# A nanobody against a DUF960 protein

Our target is a DUF960 domain-containing protein from Eubacteriales, and the sequence we use may be just one domain of it. The site combines a largely hydrophobic helical face, a neighbouring strand and the loops beside them. Every structure and binding outcome you will see is a computer prediction, with no experiment behind it.

Here is the target: MFDKERYITRGIMEQINPLIYLILWEMLDEKDVEEKDYLQVFDLKISEEEEGLQEIIHTQEKYNNSMKFYTNFGVNAKVYVIDTGESETMFLEGEL

And here is the starting binder, a nanobody of 112 residues: EVQLVESGGGLVQAGGSLRLSCVASGINIENDFLAWYRQPPGNERDWVATIFNEDTAYADSVKGRFTVSRDNAKNTLYLQMNSLEPEDTATYYCWDRGNDIWGQGTLVTVSS

Predicted complex (target, then binder):
Amino acid sequence: MFDKERYITRGIMEQINPLIYLILWEMLDEKDVEEKDYLQVFDLKISEEEEGLQEIIHTQEKYNNSMKFYTNFGVNAKVYVIDTGESETMFLEGEL
Amino acid sequence: EVQLVESGGGLVQAGGSLRLSCVASGINIENDFLAWYRQPPGNERDWVATIFNEDTAYADSVKGRFTVSRDNAKNTLYLQMNSLEPEDTATYYCWDRGNDIWGQGTLVTVSS
Repeated sequence: MFDKERYITRGIMEQINPLIYLILWEMLDEKDVEEKDYLQVFDLKISEEEEGLQEIIHTQEKYNNSMKFYTNFGVNAKVYVIDTGESETMFLEGEL
Repeated sequence: EVQLVESGGGLVQAGGSLRLSCVASGINIENDFLAWYRQPPGNERDWVATIFNEDTAYADSVKGRFTVSRDNAKNTLYLQMNSLEPEDTATYYCWDRGNDIWGQGTLVTVSS
């Protein structure tokens, strides 16, 4: 699972800086994830306390991980990646 | 052949500065997602900084002290390291995501 062709929606392309959504792909590919669910959830939050700090919480059924980094183009968003058996698609909450 | 070669590592006292270089050959790194990682002795490889186009991101541990940059004319990725601390001691690696290649590493030792 998560070894197929990868797509992003126009919503992702328009709202998430490419450096950030590429980081989401790298978090998904982390070797410490023993078993991947068909649905991956990323909660992106710009810190209200520290300027430039992007936080990401990555979750699936039994797995929770986080990453923090400083950037000038952070975003608040909830992002999903779904494995449909033929492809992997990244999309925003509310897109489908 | 395609390769990345790091250089610029060495022994430096705490508070000092170093600039690391990562020269690419056999590929063009313009517009690639490029990253610096480091592996402290006896530990896992940790992400340090990333550059994609003109956008950069930094780990909390190096924010304000390290700067990643790229010179497309020289096909070279740089890491400027200032205010070095003993905890920065590690082998530093560059990585090109698009080509999935790593350099062989350059050792940085920061003494107190």

Numbering runs sequentially along each chain, without any antibody scheme.

At the outset, the binder's F33, T50 and F52 cover the target's helical patch of P18, L19, L22 and I23. The binder's W47 and residues from T56 to K63 meet the strand carrying M67, F69, Y70 and T71, while W95 and R97 reach the target's E26.

Each trial mutates the baseline, meaning the best design so far. Mutations carry forward only when I say the baseline changes.

## CDR2 along the helix and strand

In trial 1, introducing F52M in CDR2 is predicted to leave binding essentially intact. Methionine lies against the target's P18, L19 and L22, just as phenylalanine does. A flexible hydrophobic chain can apparently stand in for the ring.

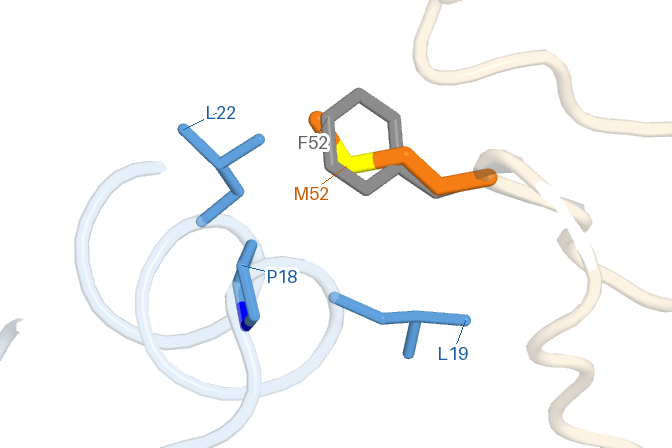
F52M beside the target's P18, L19 and L22, with the old side chain gray, the new one orange and target residues blue. These views use one predicted model apiece and draw its polar contacts as dashes; the text counts only contacts that most of the models share.

Trial 2 stays at that position, and here F52W sharply lowers predicted binding. The variant has no reliable placement on the target, so we have no new contacts to read. Tryptophan may simply be too bulky for the space beside P18, L19 and L22.

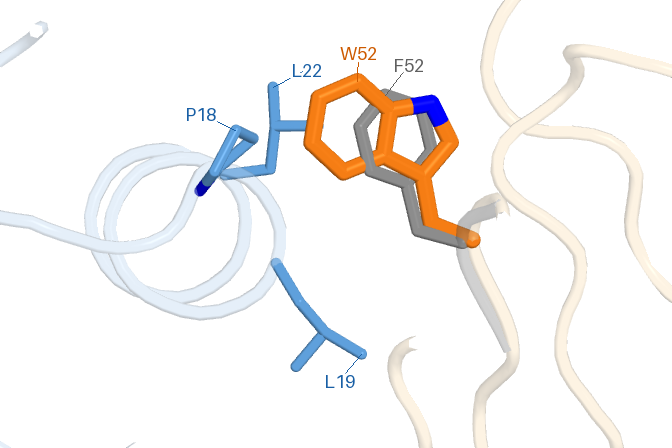
F52W laid onto the earlier design's pose, near the target's P18, L19 and L22.

Trial 3, F52M with Y58F, is worth a look because it hardly moves predicted binding. M52 again covers the helix. Position 58, further along CDR2, hydrogen-bonds to the target's Y70 backbone to backbone, which phenylalanine does as well as tyrosine. The hydroxyl seems dispensable.

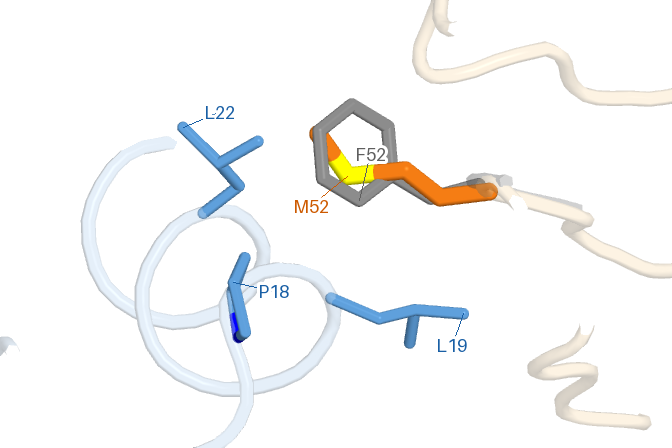
F52M with the target's P18, L19 and L22.

In trial 4 the binder is altered by D55A and Y58F, both in CDR2. Its predicted grip tightens, and this becomes the baseline. Alanine gives up the aspartate's hydrogen bond to the target's N17 but stays against L19 and F73, while F58 keeps its backbone bond. The binder's E54 and T56 gain backbone hydrogen bonds to the target's N72, and E54 now touches F73. Perhaps removing a charge from hydrophobic surroundings lets the loop settle, though neither mutation is tested alone.

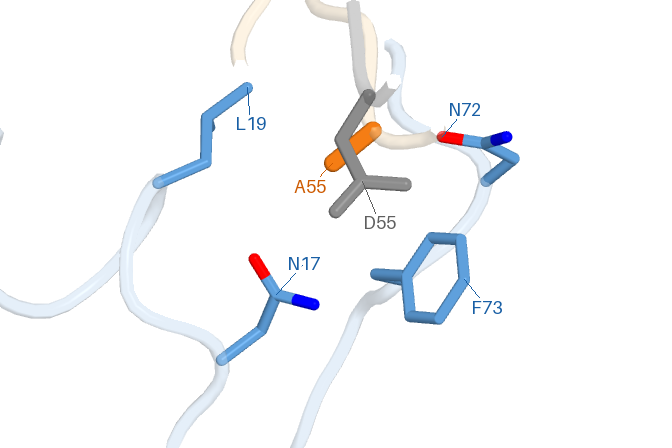
D55A among the target's N17, L19, N72 and F73.

Trial 5 returns to F52M. Relative to the new baseline, it makes the predicted interaction stronger, so we carry it forward with A55 and F58. Its partners on the target are still P18, L19 and L22, and the contacts don't explain the gain. Notice that a mutation can be neutral in one background and helpful in another.

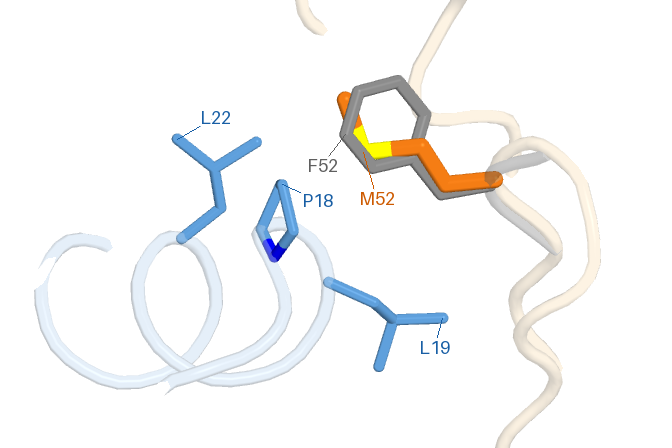
F52M, on the updated binder, facing the target's P18, L19 and L22.

## The helical face and its borders

In trial 6, introducing F33N in CDR1 is expected to lower binding greatly. Phenylalanine spans the target's L19, L22 and I23, whereas asparagine only grazes L22. The binder's W47 also leaves M67, and W95 leaves E26. Small gains in CDR2 don't compensate, presumably because a short polar side chain leaves the hydrophobic patch poorly covered.

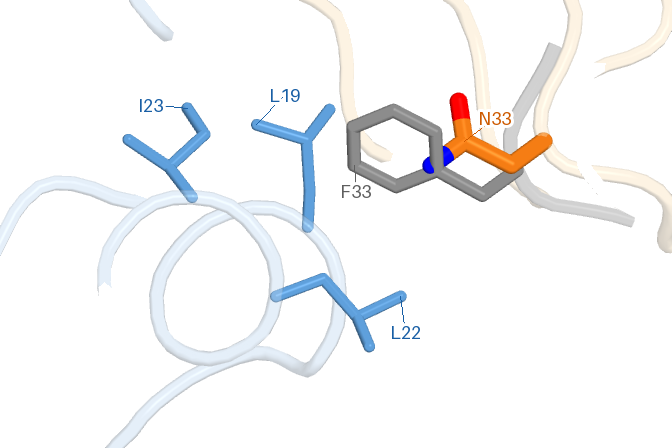
F33N beside the target's L19, L22 and I23.

Trial 7 pairs A55I in CDR2 with R97H in CDR3, and here predicted binding falls steeply. No trustworthy complex emerges. In the baseline, R97 forms a salt bridge with the target's E26, despite lying near the positively charged R6. Histidine is shorter and mostly neutral, while isoleucine adds bulk beside L19 and F73. Either could be responsible.

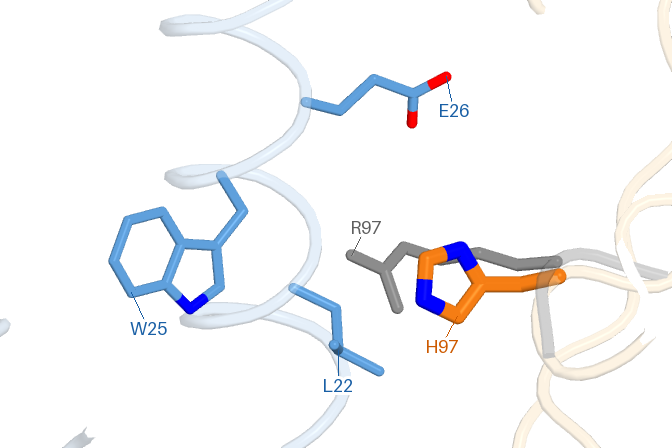
R97H with the target's L22, W25 and E26.

Trial 8, A55L alone, deserves a look because it impairs predicted binding. Leucine keeps the target's L19 and F73 and also reaches N17, while the binder's A57 picks up L19. So added contact need not help. My inference is that this corner has little room to spare.

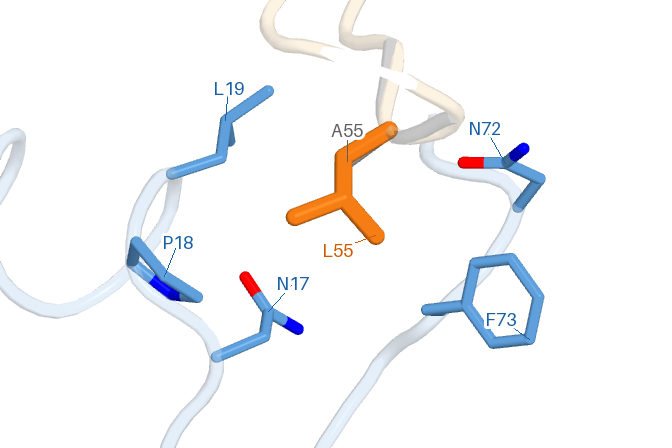
A55L among the target's N17, P18, L19, N72 and F73.

In trial 9 we alter the binder by E54M in CDR2 and R97W in CDR3. Its modelled grip loosens drastically, and its position on the target becomes uncertain. Tryptophan cannot replace the salt bridge to E26. Methionine could in principle keep the backbone bond that E54 makes to the target's N72, but we cannot separate the two effects.

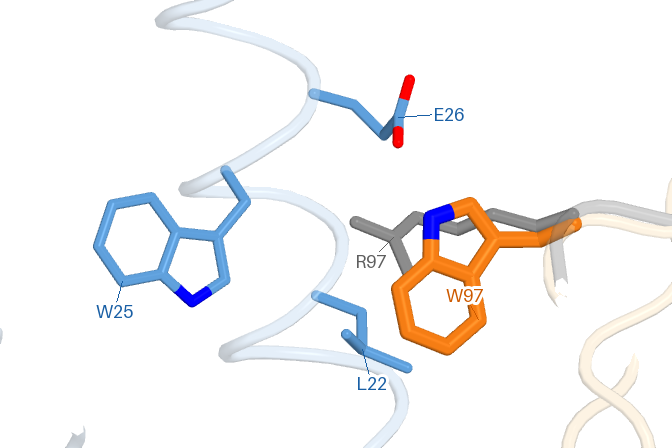
R97W overlaid on the earlier design's pose, near the target's L22, W25 and E26.

Trial 10 combines E54Q and R97A. Relative to the baseline, the predicted interaction is much weaker, again without a dependable placement. Glutamine keeps roughly the shape of glutamate, while alanine removes both the reach and the charge of arginine. That makes me suspect the lost bridge to the target's E26, although both mutations remove a charge.

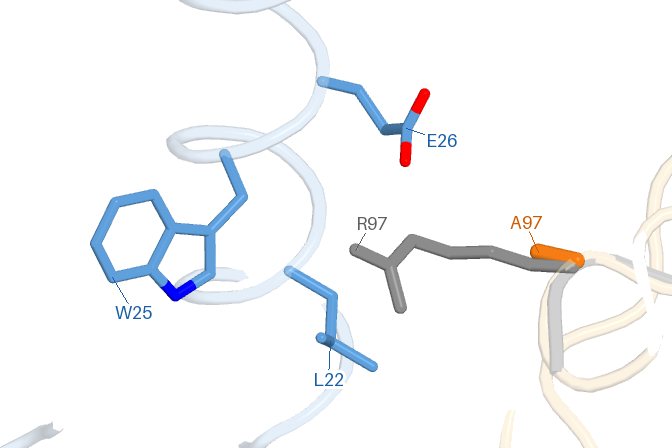
R97A set onto the earlier design's pose, with the target's L22, W25 and E26.

In trial 11, introducing A55P is predicted to weaken binding severely. Like leucine, proline touches the target's N17 as well as L19 and F73, and the binder's K63 gains a salt bridge to the target's E50. Those contacts don't account for the drop. Proline restricts the backbone and has no amide hydrogen, so it may strain this turn of CDR2.

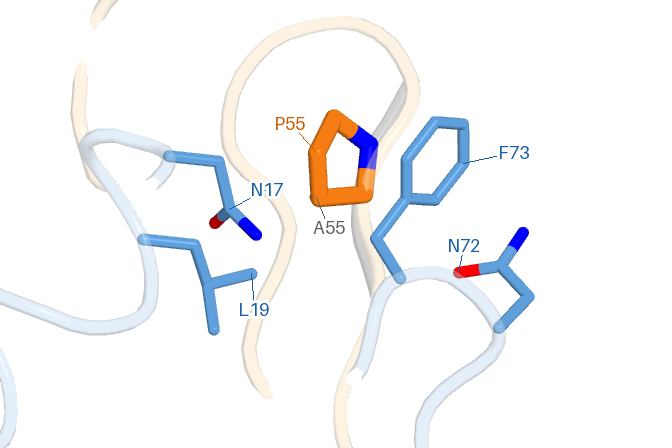
A55P beside the target's N17, L19, N72 and F73.

## CDR1 and the flanking loops

Trial 12 takes us back to CDR1, where F33H lowers predicted binding by a wide margin. Histidine only brushes the target's L22 and E26, giving up L19 and I23. As with asparagine, the binder's W47 and W95 lose their contacts with M67 and E26. A ring alone seems insufficient when it is smaller and more polar.

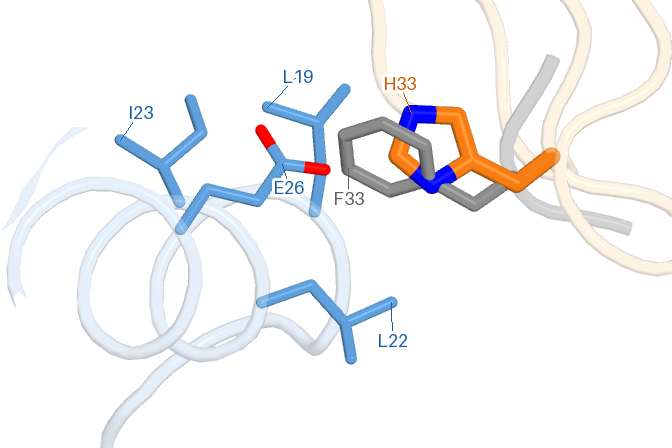
F33H with the target's L19, L22, I23 and E26.

Trial 13, R97P, is worth examining because it badly impairs predicted binding, leaving no credible bound arrangement. This time position 97 changes alone. The result fits a need for the salt bridge to the target's E26, but proline could also distort CDR3.

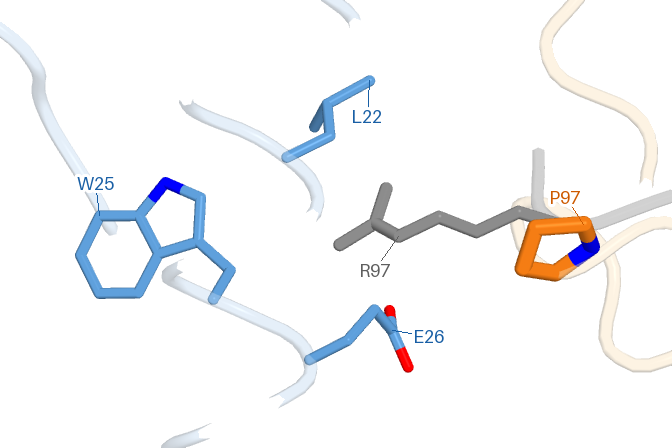
R97P superimposed on the earlier design's pose, near the target's L22, W25 and E26.

In trial 14 the binder is altered by F33W and F58N, and its predicted grip becomes far looser. Tryptophan still covers the target's L19, L22 and I23, and N58 retains the backbone bond to Y70. However, the binder's W95 and R97 no longer nestle against E26, although the salt bridge survives. The larger ring might displace CDR3, or position 58 might need its aromatic side chain.

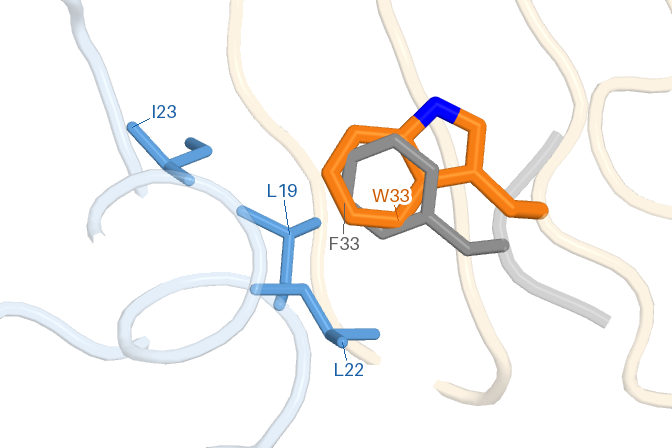
F33W against the target's L19, L22 and I23.

Trial 15 brings F33Y together with A55V. Relative to the baseline, the modelled interaction is far weaker. Tyrosine holds the target's L19 and L22 but loses I23, and valine reaches N17. The binder's R97 picks up L22, while both it and W95 lose their close packing with E26. An added hydroxyl at 33 or extra bulk at 55 could each contribute.

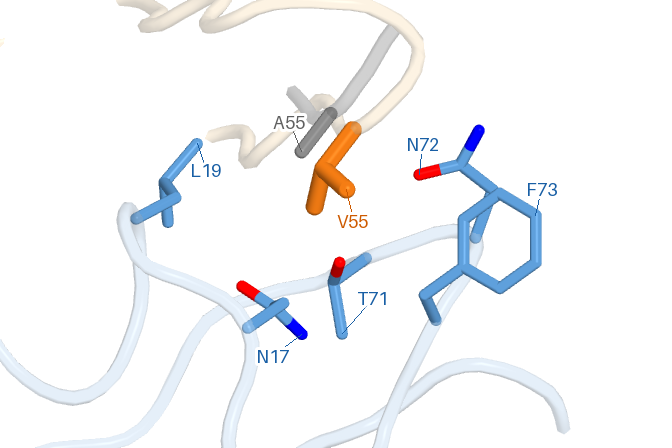
A55V among the target's N17, L19, T71, N72 and F73.

In trial 16, introducing F33I is expected to reduce binding dramatically. Isoleucine merely skims the target's P18 and L22. The binder's M52 comes away from L19 and L22, and A55 from L19, despite new contacts for T56, K63 and R97. Hydrophobicity is evidently not enough, and the branched shape may disturb the neighbouring packing.

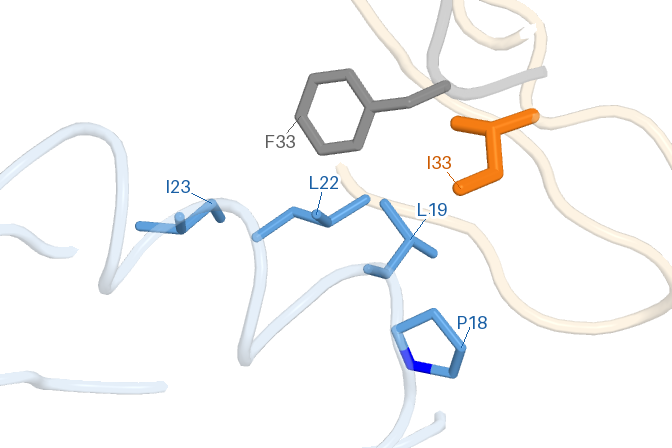
F33I beside the target's P18, L19, L22 and I23.

Trial 17 tries F33L, which also lowers predicted binding, though less severely. Leucine keeps a real contact with the target's L22 but misses L19 and I23. Once more the binder's W47 leaves M67 and W95 leaves E26. Leucine seems to do only part of the job of a broad, flat ring.

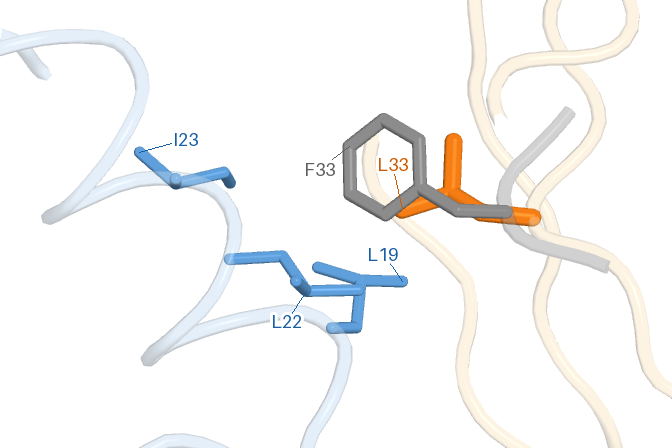
F33L with the target's L19, L22 and I23.

Trial 18, I51D with A57Y in CDR2, merits a look because it greatly impairs predicted binding. The variant cannot be placed with any certainty. In the baseline, I51 scarcely reaches the target's L19, and A57 sits against F69. Aspartate may unsettle the nanobody's own packing, or tyrosine may crowd the target's strand, and this pair cannot tell us which.

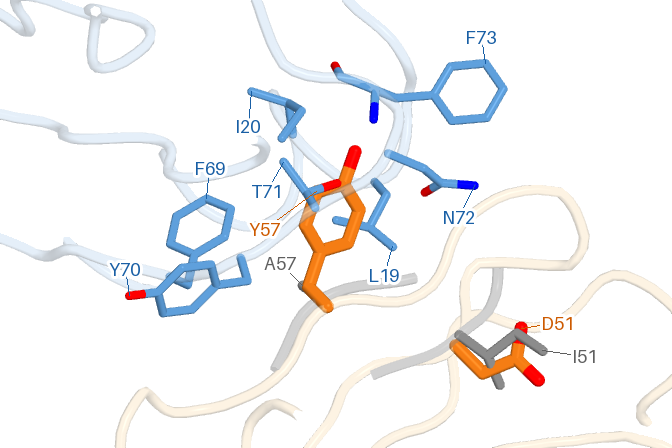
A57Y and I51D laid onto the earlier design's pose, with the target's L19, I20 and F69 through F73.

## The whole interface

The best design overall comes from trial 5 and carries F52M, D55A and Y58F. It is predicted to bind far better than the start, with moderate confidence in the modelled interface.

Here is its sequence: EVQLVESGGGLVQAGGSLRLSCVASGINIENDFLAWYRQPPGNERDWVATIMNEATAFADSVKGRFTVSRDNAKNTLYLQMNSLEPEDTATYYCWDRGNDIWGQGTLVTVSS

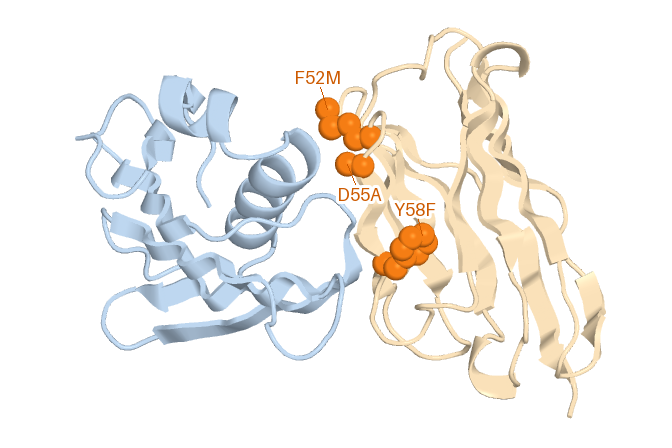
The final complex, with the target pale blue, the binder pale orange and side chains that differ from the start as orange spheres.

So what does this target want? On its helix, the predictions favor phenylalanine at binder position 33, covering L19, L22 and I23, with methionine at 52 against P18, L19 and L22. They favor a small alanine at 55 beside L19 and F73, and keeping R97 and W95 against E26.

Along the target's strand and the loop after it, the favored design makes backbone hydrogen bonds from binder positions 54, 56 and 58 to N72, T71 and Y70, with phenylalanine serving at 58. The framework's W47 covers M67 and F69, while D60 and K63 meet Y70, though no trial mutates those framework positions.

The predictions argue against smaller, polar or aliphatic replacements at 33, tryptophan at 52, leucine or proline at 55, and proline at 97. Other replacements for R97, larger rings at 33, branched residues at 55 and the changes at 51, 54 and 57 fare poorly only in pairs, as does asparagine at 58, so treat those as less certain warnings.